The starting design was a 68-residue minibinder against a MIP18 family-like domain-containing protein from Mycolicibacterium. The target sequence may represent a single domain of that protein.

Target: MFSPVTLTVAGIRDEVLTALHTVTDPEVDRPITELGYVRSILVDDEGVAVHLRLPRADRSPNFAYLVVSDALDAVRDAEIGEVRMLLDDHHQVHVHDHLDRAFAVKAHTAAMQRCVTELVRRDGVPESELCHLTLRDLPPGPGKVALLRRRMSIGLSTCPNSRVMVAEDGRPLTAGHANPIP

Starting design: RHDILIEEPDDDEVIIFLPDNSVVVLDKGSIDDVEIPVTLGGEPYTLEVSLDDDDDDDKVEARLEKVQ

Structure prediction before any mutation:
Amino acid sequence: MFSPVTLTVAGIRDEVLTALHTVTDPEVDRPITELGYVRSILVDDEGVAVHLRLPRADRSPNFAYLVVSDALDAVRDAEIGEVRMLLDDHHQVHVHDHLDRAFAVKAHTAAMQRCVTELVRRDGVPESELCHLTLRDLPPGPGKVALLRRRMSIGLSTCPNSRVMVAEDGRPLTAGHANPIP
Amino acid sequence: RHDILIEEPDDDEVIIFLPDNSVVVLDKGSIDDVEIPVTLGGEPYTLEVSLDDDDDDDKVEARLEKVQ
């Protein structure tokens, strides 16, 4: 025996979680769904509301804004209906007019480093070839999605033939200008 | 006064059905005095969810409180 409402909710929940799985914490490089940030999903006749619990105290407001903005975009892209984002204090998060540019650039650099590190680790790509990689060369997954989102947030191209390793202004980096690696 | 229904389809998940057929899905492990804003019949409510550890087993409790 099944309930039509229960089956519909399970389908919507799964679509929401799948979309949220593409959202990563920019400091840990793990999907927020795996990090336990998703507290609840409300499904109503308007659409969905996603309630997030983010690490606090020692995280900047820019971190919260970035993760919430990415989550909102991801679920909206799934075309489930209206999407609302809520944080632990039960207030809806209002999208700000802008993200702090210094933070956005830092987040982009981190996303770029993670993509490159993954290619070295998984595929053994030589360091001399890293500066020639294009976005098309990145395997599909949360790391690529994160980089594309960060690149859009600082106004850089997401064309598939664009270089992975670029300066803040979009210039391709050369071996002598590679990003600092902590 | 409002009737809500709580289902626990597995050890980690709670599903709460509200009177207007809206549904809240929660991870049971994250319930620590959760308050979720909802709208029922055009009126604002707060869905309060907690675990009652005074009973025999951990029991999920939920209630609707109208926002003043």

All structures and binding outcomes described here were predicted by computer, and none was measured.

The binder laid its third strand alongside a strand of the target, with backbone hydrogen bonds from binder Val23 to target Val43 and from binder Val25 to target Ile41. The side chains of Val23 and Val25 rested on Val9 and Arg13 of a target helix, while binder Ser22, Val24 and Leu26 lay against target Asp44, Leu42 and Ser40, respectively. From the second strand, binder Phe17 touched target Val5, and binder Glu13 formed a salt bridge with target Arg13. In a binder loop, Ser30 hydrogen-bonded through its backbone to target Arg39, and Asp32 paired with that arginine's charge.

## Trial 1: positions 25, 37 and 38

The binder mutations were Val25 to Thr, Pro37 to Val and Val38 to Asn. Computed binding went down.

In the parent, the best design so far, Val25 sat against target Arg13, while Pro37 and Val38 on the fourth strand only grazed target Leu86 and Leu42. Threonine has valine's shape but swaps a methyl for a hydroxyl, which can be costly to bury. The variant had no reliable placement on the target, however, so the cause remained uncertain.

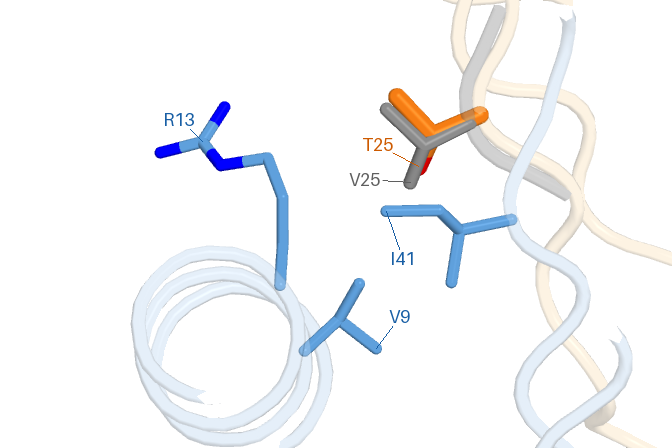
Val25 to Thr, laid onto the parent's pose near target Val9, Arg13 and Ile41, with the old side chain gray, the new one orange and target residues blue. Throughout, dashed lines are the polar contacts of just the one model drawn; the text counts only contacts that most of the models share.

## Trial 2: positions 17, 25 and 32

With binder Phe17 to Ile, Val25 to Glu and Asp32 to Gln, the modelled interface deteriorated.

No dependable docking emerged. Isoleucine offered less surface than the ring that had touched target Val5, and neutral glutamine could not keep the salt bridge to target Arg39. Glu25 might have paired with target Arg13, but it also put a charge beside the paired strands, where shedding water would be costly. Any of these could have contributed.

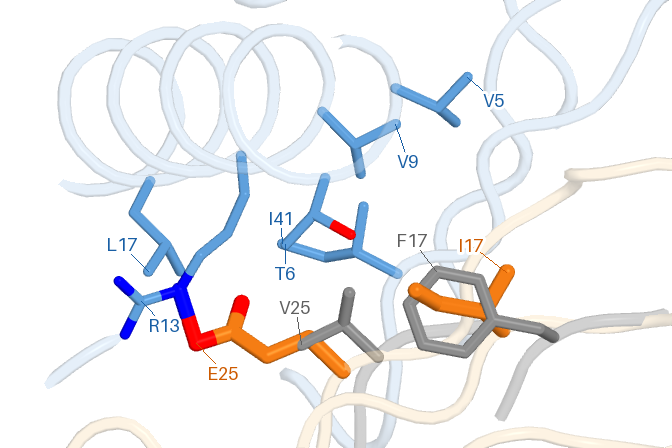
Val25 to Glu and Phe17 to Ile, with target Val5, Thr6, Val9, Arg13, Leu17 and Ile41.

## Trial 3: positions 22, 26 and 37

This trial combined binder Ser22 to Asp, Leu26 to Phe and Pro37 to Leu, and computed binding fell.

Ser22 had lain against target Asp44, so an aspartate there may have brought like charges together. Leu26 had covered target Ser40, and Pro37 had been peripheral. The variant's position was too uncertain to show what their larger replacements did.

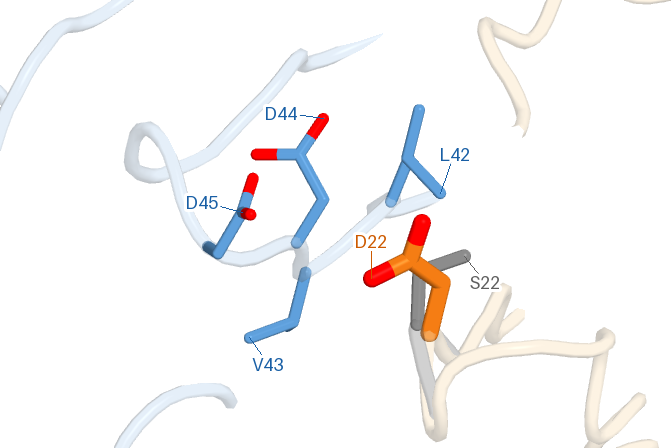
Ser22 to Asp, overlaid on the parent's pose beside target Leu42, Val43, Asp44 and Asp45.

## Trial 4: positions 13, 36 and 37

Binder Glu13 to Asp, Ile36 to Met and Pro37 to His together made the modelled interface worse.

Aspartate kept the charge that had paired with target Arg13, though on a shorter side chain. Ile36 had only brushed target Ser40 and His51, and Pro37 had brushed Leu86. With no trustworthy arrangement for the variant, the contacts did not explain the decline.

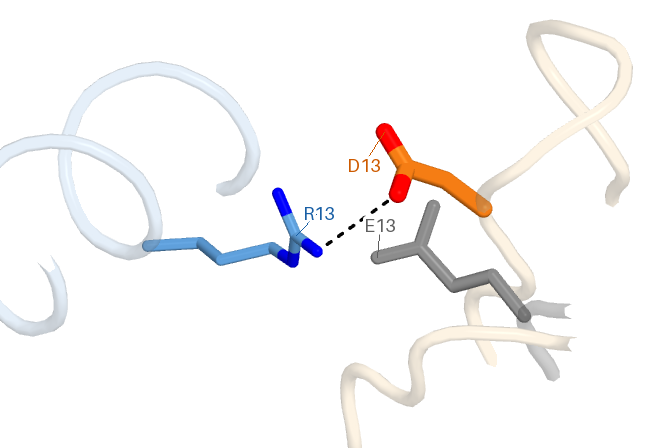
Glu13 to Asp, with target Arg13.

## Trial 5: positions 22, 27 and 30

Next came binder Ser22 to Asp, Asp27 to Pro and Ser30 to Lys. Computed binding dropped.

The prediction did not settle on a binding mode. Asp22 again risked repelling target Asp44, and Lys30 added a positive charge where serine had bonded to target Arg39. Asp27 had hardly touched that arginine, but proline restricts the backbone and may have distorted the end of the third strand.

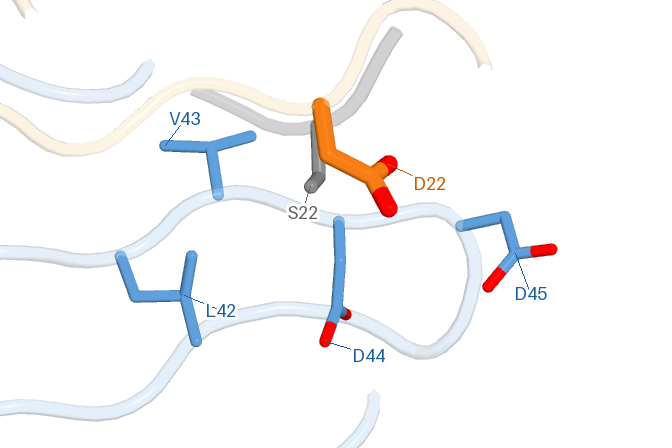
Ser22 to Asp on the parent's pose, with target Leu42, Val43, Asp44 and Asp45.

## Trial 6: position 26

Binder Leu26 to Lys was tested alone, and the modelled interface deteriorated.

Leucine had packed against target Ser40, whereas the lysine variant could not be placed with confidence. As the only mutation, it accounted for the loss. A plausible reading was that this spot suited a nonpolar side chain better than a charged one, particularly a positive one close to target Arg39.

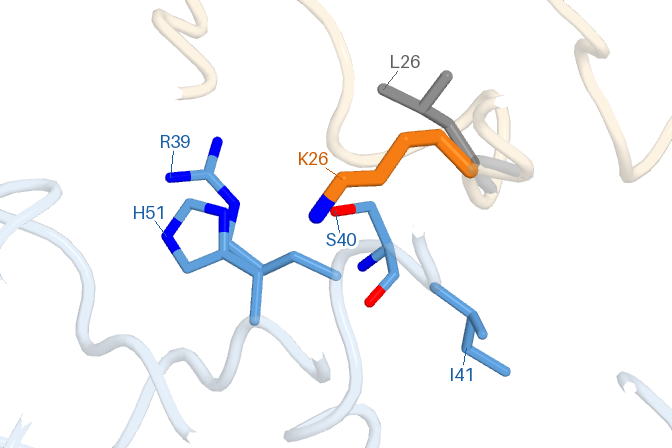
Leu26 to Lys, superimposed on the parent's pose near target Arg39, Ser40, Ile41 and His51.

## Trial 7: positions 17, 35 and 37

Computed binding went down when binder Phe17 to Ala, Glu35 to Leu and Pro37 to Val were combined.

Alanine removed the ring that had met target Val5. Glu35 had been in marginal contact with target His51 and His90, as had Pro37 with Leu86. Lost packing or a change in the fourth strand's shape could have mattered, but there was no reliable complex to tell them apart.

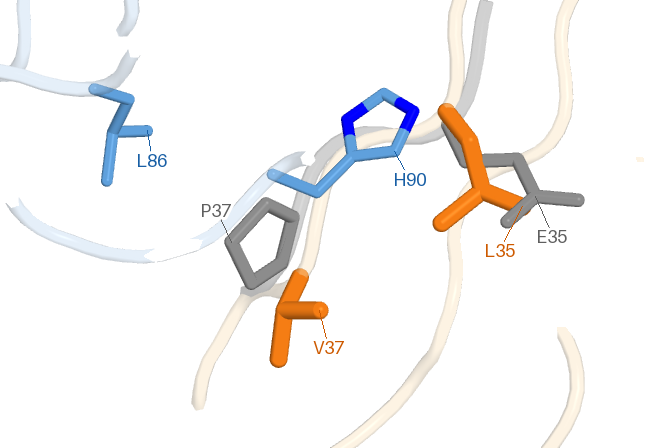
Pro37 to Val and Glu35 to Leu, laid onto the parent's pose with target Leu86 and His90.

## Trial 8: position 25

The single binder mutation Val25 to Phe improved the modelled interface greatly.

Valine had packed only against target Arg13. Phenylalanine kept that contact and the backbone bond to target Ile41, and also reached Val9, Ala10 and Val43. The ring appeared to fill a largely nonpolar space between the target's helix and strand that valine was too small to occupy. Binder Phe17 lost touch with target Val5, evidently an affordable loss. This variant became the parent.

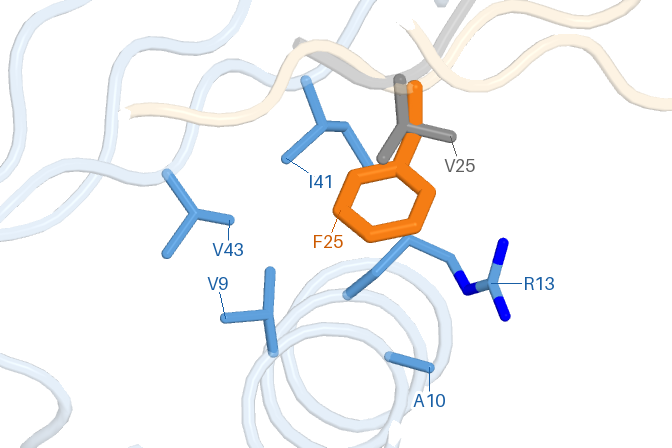
Val25 to Phe among target Val9, Ala10, Arg13, Ile41 and Val43.

## Trial 9: positions 13, 25 and 35

After binder Glu13 to Arg, Phe25 to Leu and Glu35 to Asp, computed binding went down sharply.

The variant lacked a credible docked position. Arginine put a positive charge where glutamate had paired with target Arg13, and leucine probably filled less of the space around target Val9, Ala10 and Val43 than the ring had. Glu35 had only skimmed target His51, making it a less obvious suspect.

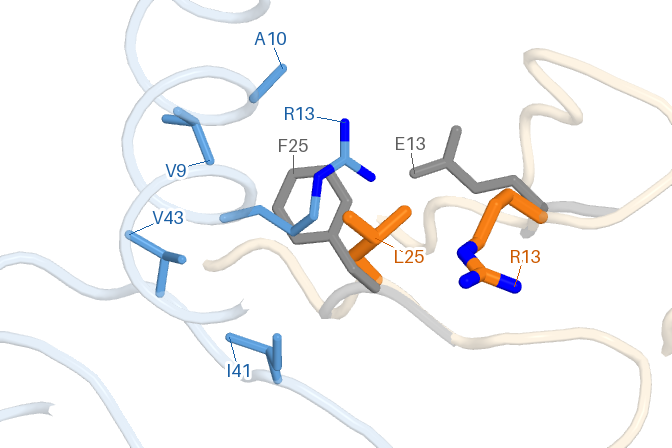
Phe25 to Leu and Glu13 to Arg, overlaid on the parent's pose with target Val9, Ala10, Arg13, Ile41 and Val43.

## Trial 10: positions 13, 23 and 25

Binder Glu13 to Leu, Val23 to Glu and Phe25 to Ile led to a large deterioration of the modelled interface.

Leu13 could not form the salt bridge to target Arg13, Glu23 brought a charge to the contact with nonpolar target Val9, and Ile25 gave up the aromatic ring. All faced the same target helix, and the uncertain docking left their shares unresolved.

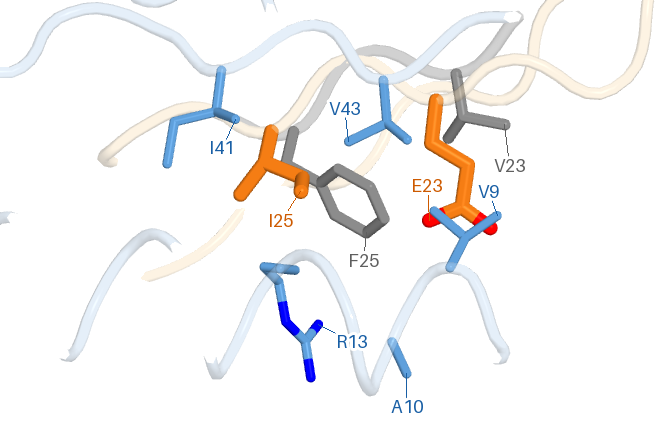
Phe25 to Ile and Val23 to Glu, with target Val9, Ala10, Arg13, Ile41 and Val43.

## Trial 11: positions 13, 23 and 30

The mutations were binder Glu13 to Asp, Val23 to Asp and Ser30 to Glu. Computed binding fell steeply.

Asp13 kept the salt bridge to target Arg13, and Asp23 still touched target Val9 and bonded to the Val43 backbone. Glu30 traded serine's hydrogen bond to the target Arg39 backbone for contact with Gly36, and binder Val38 gained packing on target Leu42. Most contacts thus survived, but their chemistry had changed. A carboxylate pressed against Val9 was a likely liability, although it was not tested alone.

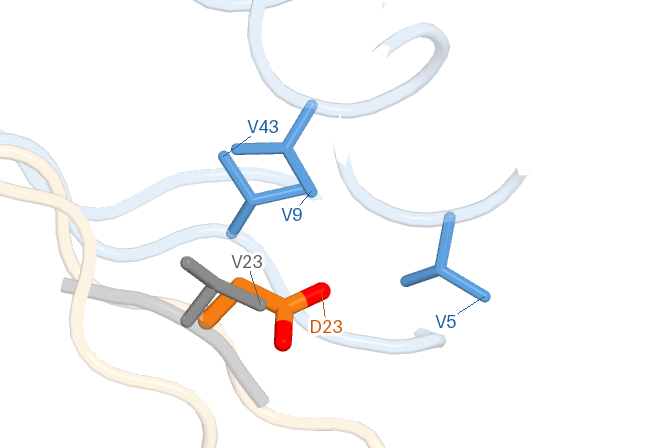
Val23 to Asp beside target Val5, Val9 and Val43.

## Trial 12: positions 22, 30 and 32

With binder Ser22 to Ile, Ser30 to Tyr and Asp32 to Ser, computed binding went up.

Position 22 switched from target Asp44 to Leu42, a natural partner for isoleucine, which also favors strands. Tyr30 lay against target Gly36, where the absence of a side chain can leave room for a ring, and bonded through its backbone to target Arg39. Ser32 kept the backbone bond to Arg39 that Asp32 made in this parent, while binder Val34 lost its packing there. The added nonpolar contact may explain the gain, though no mutation could be credited separately. All three were carried forward.

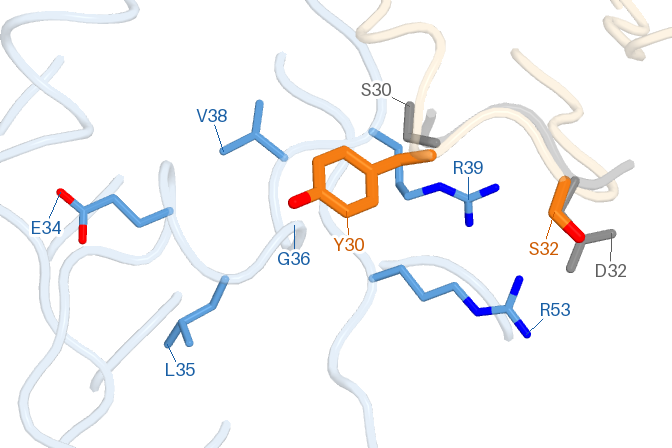
Ser30 to Tyr and Asp32 to Ser, with target Glu34, Leu35, Gly36, Val38, Arg39 and Arg53.

## Trial 13: positions 23, 26 and 36

The modelled interface deteriorated severely with binder Val23 to Pro, Leu26 to Glu and Ile36 to Val.

No convincing complex was predicted. Proline has no backbone amide hydrogen to donate, so it probably disrupted the strand pairing with target Val43. Glu26 placed a charge over target Ser40, where lysine had also fared poorly, and Val36 shortened another side chain that had rested on that serine.

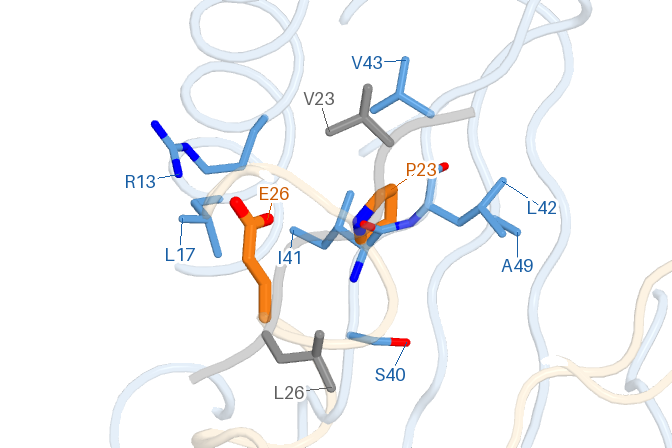
Val23 to Pro and Leu26 to Glu on the parent's pose, with target Arg13, Leu17, Ser40, Ile41, Leu42, Val43 and Ala49.

## Trial 14: positions 26, 34 and 36

This variant carried binder Leu26 to Phe, Val34 to Glu and Ile36 to Val. The modelled interface improved.

Phe26 maintained nonpolar cover over target Ser40. Val34 had scarcely reached target Arg39, but glutamate packed against it and formed a salt bridge, a plausible source of the gain. Val36 eased away from Ser40, only grazing it and target Leu42 and His51, and binder Ser32 lost its bond to Arg39. Phe26 and Val36 had each appeared in a poorer variant, showing that a combination's result need not apply to each member. This design became the parent.

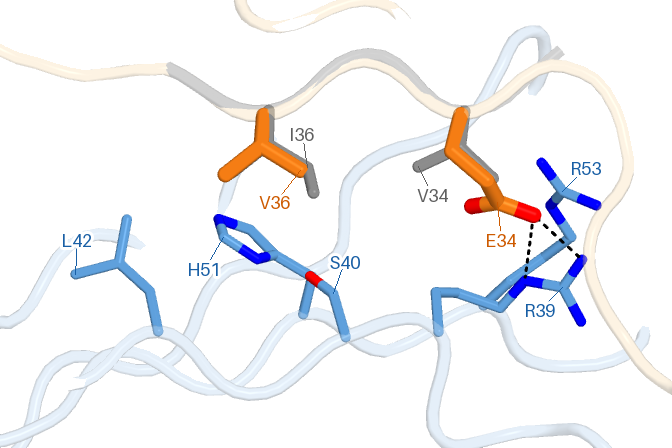
Ile36 to Val and Val34 to Glu, with target Arg39, Ser40, Leu42, His51 and Arg53.

## Trial 15: positions 32, 34 and 36

Binder Ser32 to Asp, Glu34 to Tyr and Val36 to Leu lowered computed binding.

The salt bridge to target Arg39 passed from position 34 to Asp32, where serine had made little contact. Tyr34 packed against target Arg39, Ser40 and His51 and hydrogen-bonded to the latter two, while Leu36 settled against His51. These richer contacts did not explain the decline. Possibly the acid served better on the strand than in the loop.

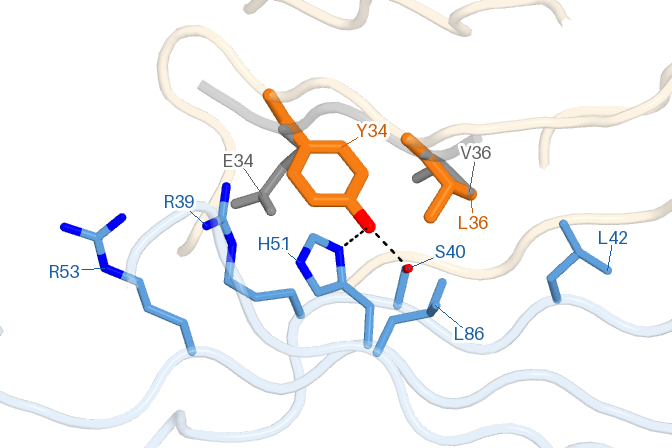
Glu34 to Tyr and Val36 to Leu, with target Arg39, Ser40, Leu42, His51, Arg53 and Leu86.

## Trial 16: position 9

Binder Pro9 to Arg left computed binding essentially unchanged.

Neither side chain at this loop position made lasting contact with the target, which probably explained the indifference. Binder Phe25 lost its contact with target Ala10, to no clear effect. The parent was kept.

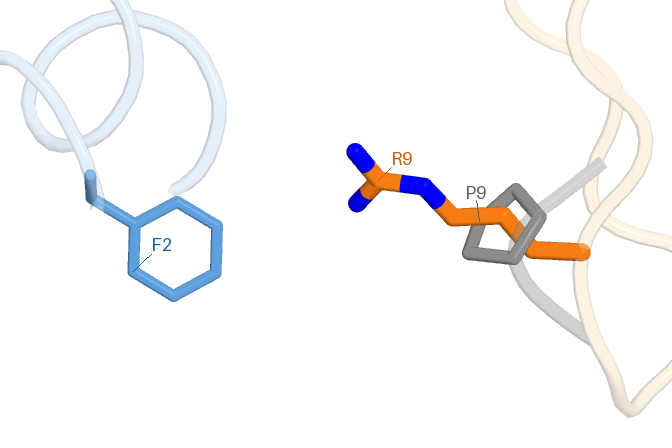
Pro9 to Arg, with target Phe2.

## The final design and what the target favors

The best design came from trial 14. Its modelled interface was confident and far better than the start's, and it carried Ser22 to Ile, Val25 to Phe, Leu26 to Phe, Ser30 to Tyr, Asp32 to Ser, Val34 to Glu and Ile36 to Val.

Final design: RHDILIEEPDDDEVIIFLPDNIVVFFDKGYISDEEVPVTLGGEPYTLEVSLDDDDDDDKVEARLEKVQ

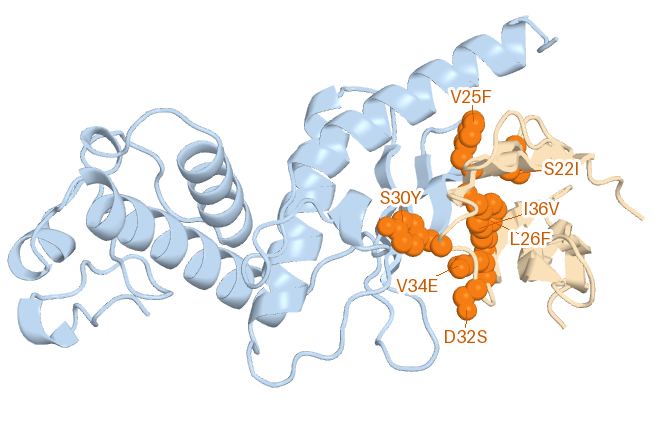
The whole final complex, with the target pale blue, the binder pale orange and side chains that differ from the start as orange spheres.

The predictions favored a binder strand paired with target Ile41 and Val43 through the backbone of binder positions 25 and 23. The clearest preference was for phenylalanine at 25, set among target Val9, Ala10, Arg13 and Val43. Nonpolar side chains flanked it: Val23 on target Val9, Ile22 and Val24 on target Leu42, and leucine or phenylalanine at 26 on target Ser40.

Around this core, the favored design placed binder Glu13 and Glu34 against target Arg13 and Arg39. Binder Tyr30 covered target Gly36 and hydrogen-bonded to Arg39 and to the backbone of target Glu34. Binder Phe17, Asn21 and Pro37 added contacts with target Thr6, Asp45 and Leu86, respectively.

The predictions argued directly against lysine at binder position 26. On the weaker evidence of combined mutations, they also disfavored acids at 22, 23, 25 or 26, proline within the pairing strand, smaller replacements for Phe25, and loss of the negative charge at 13 or 34.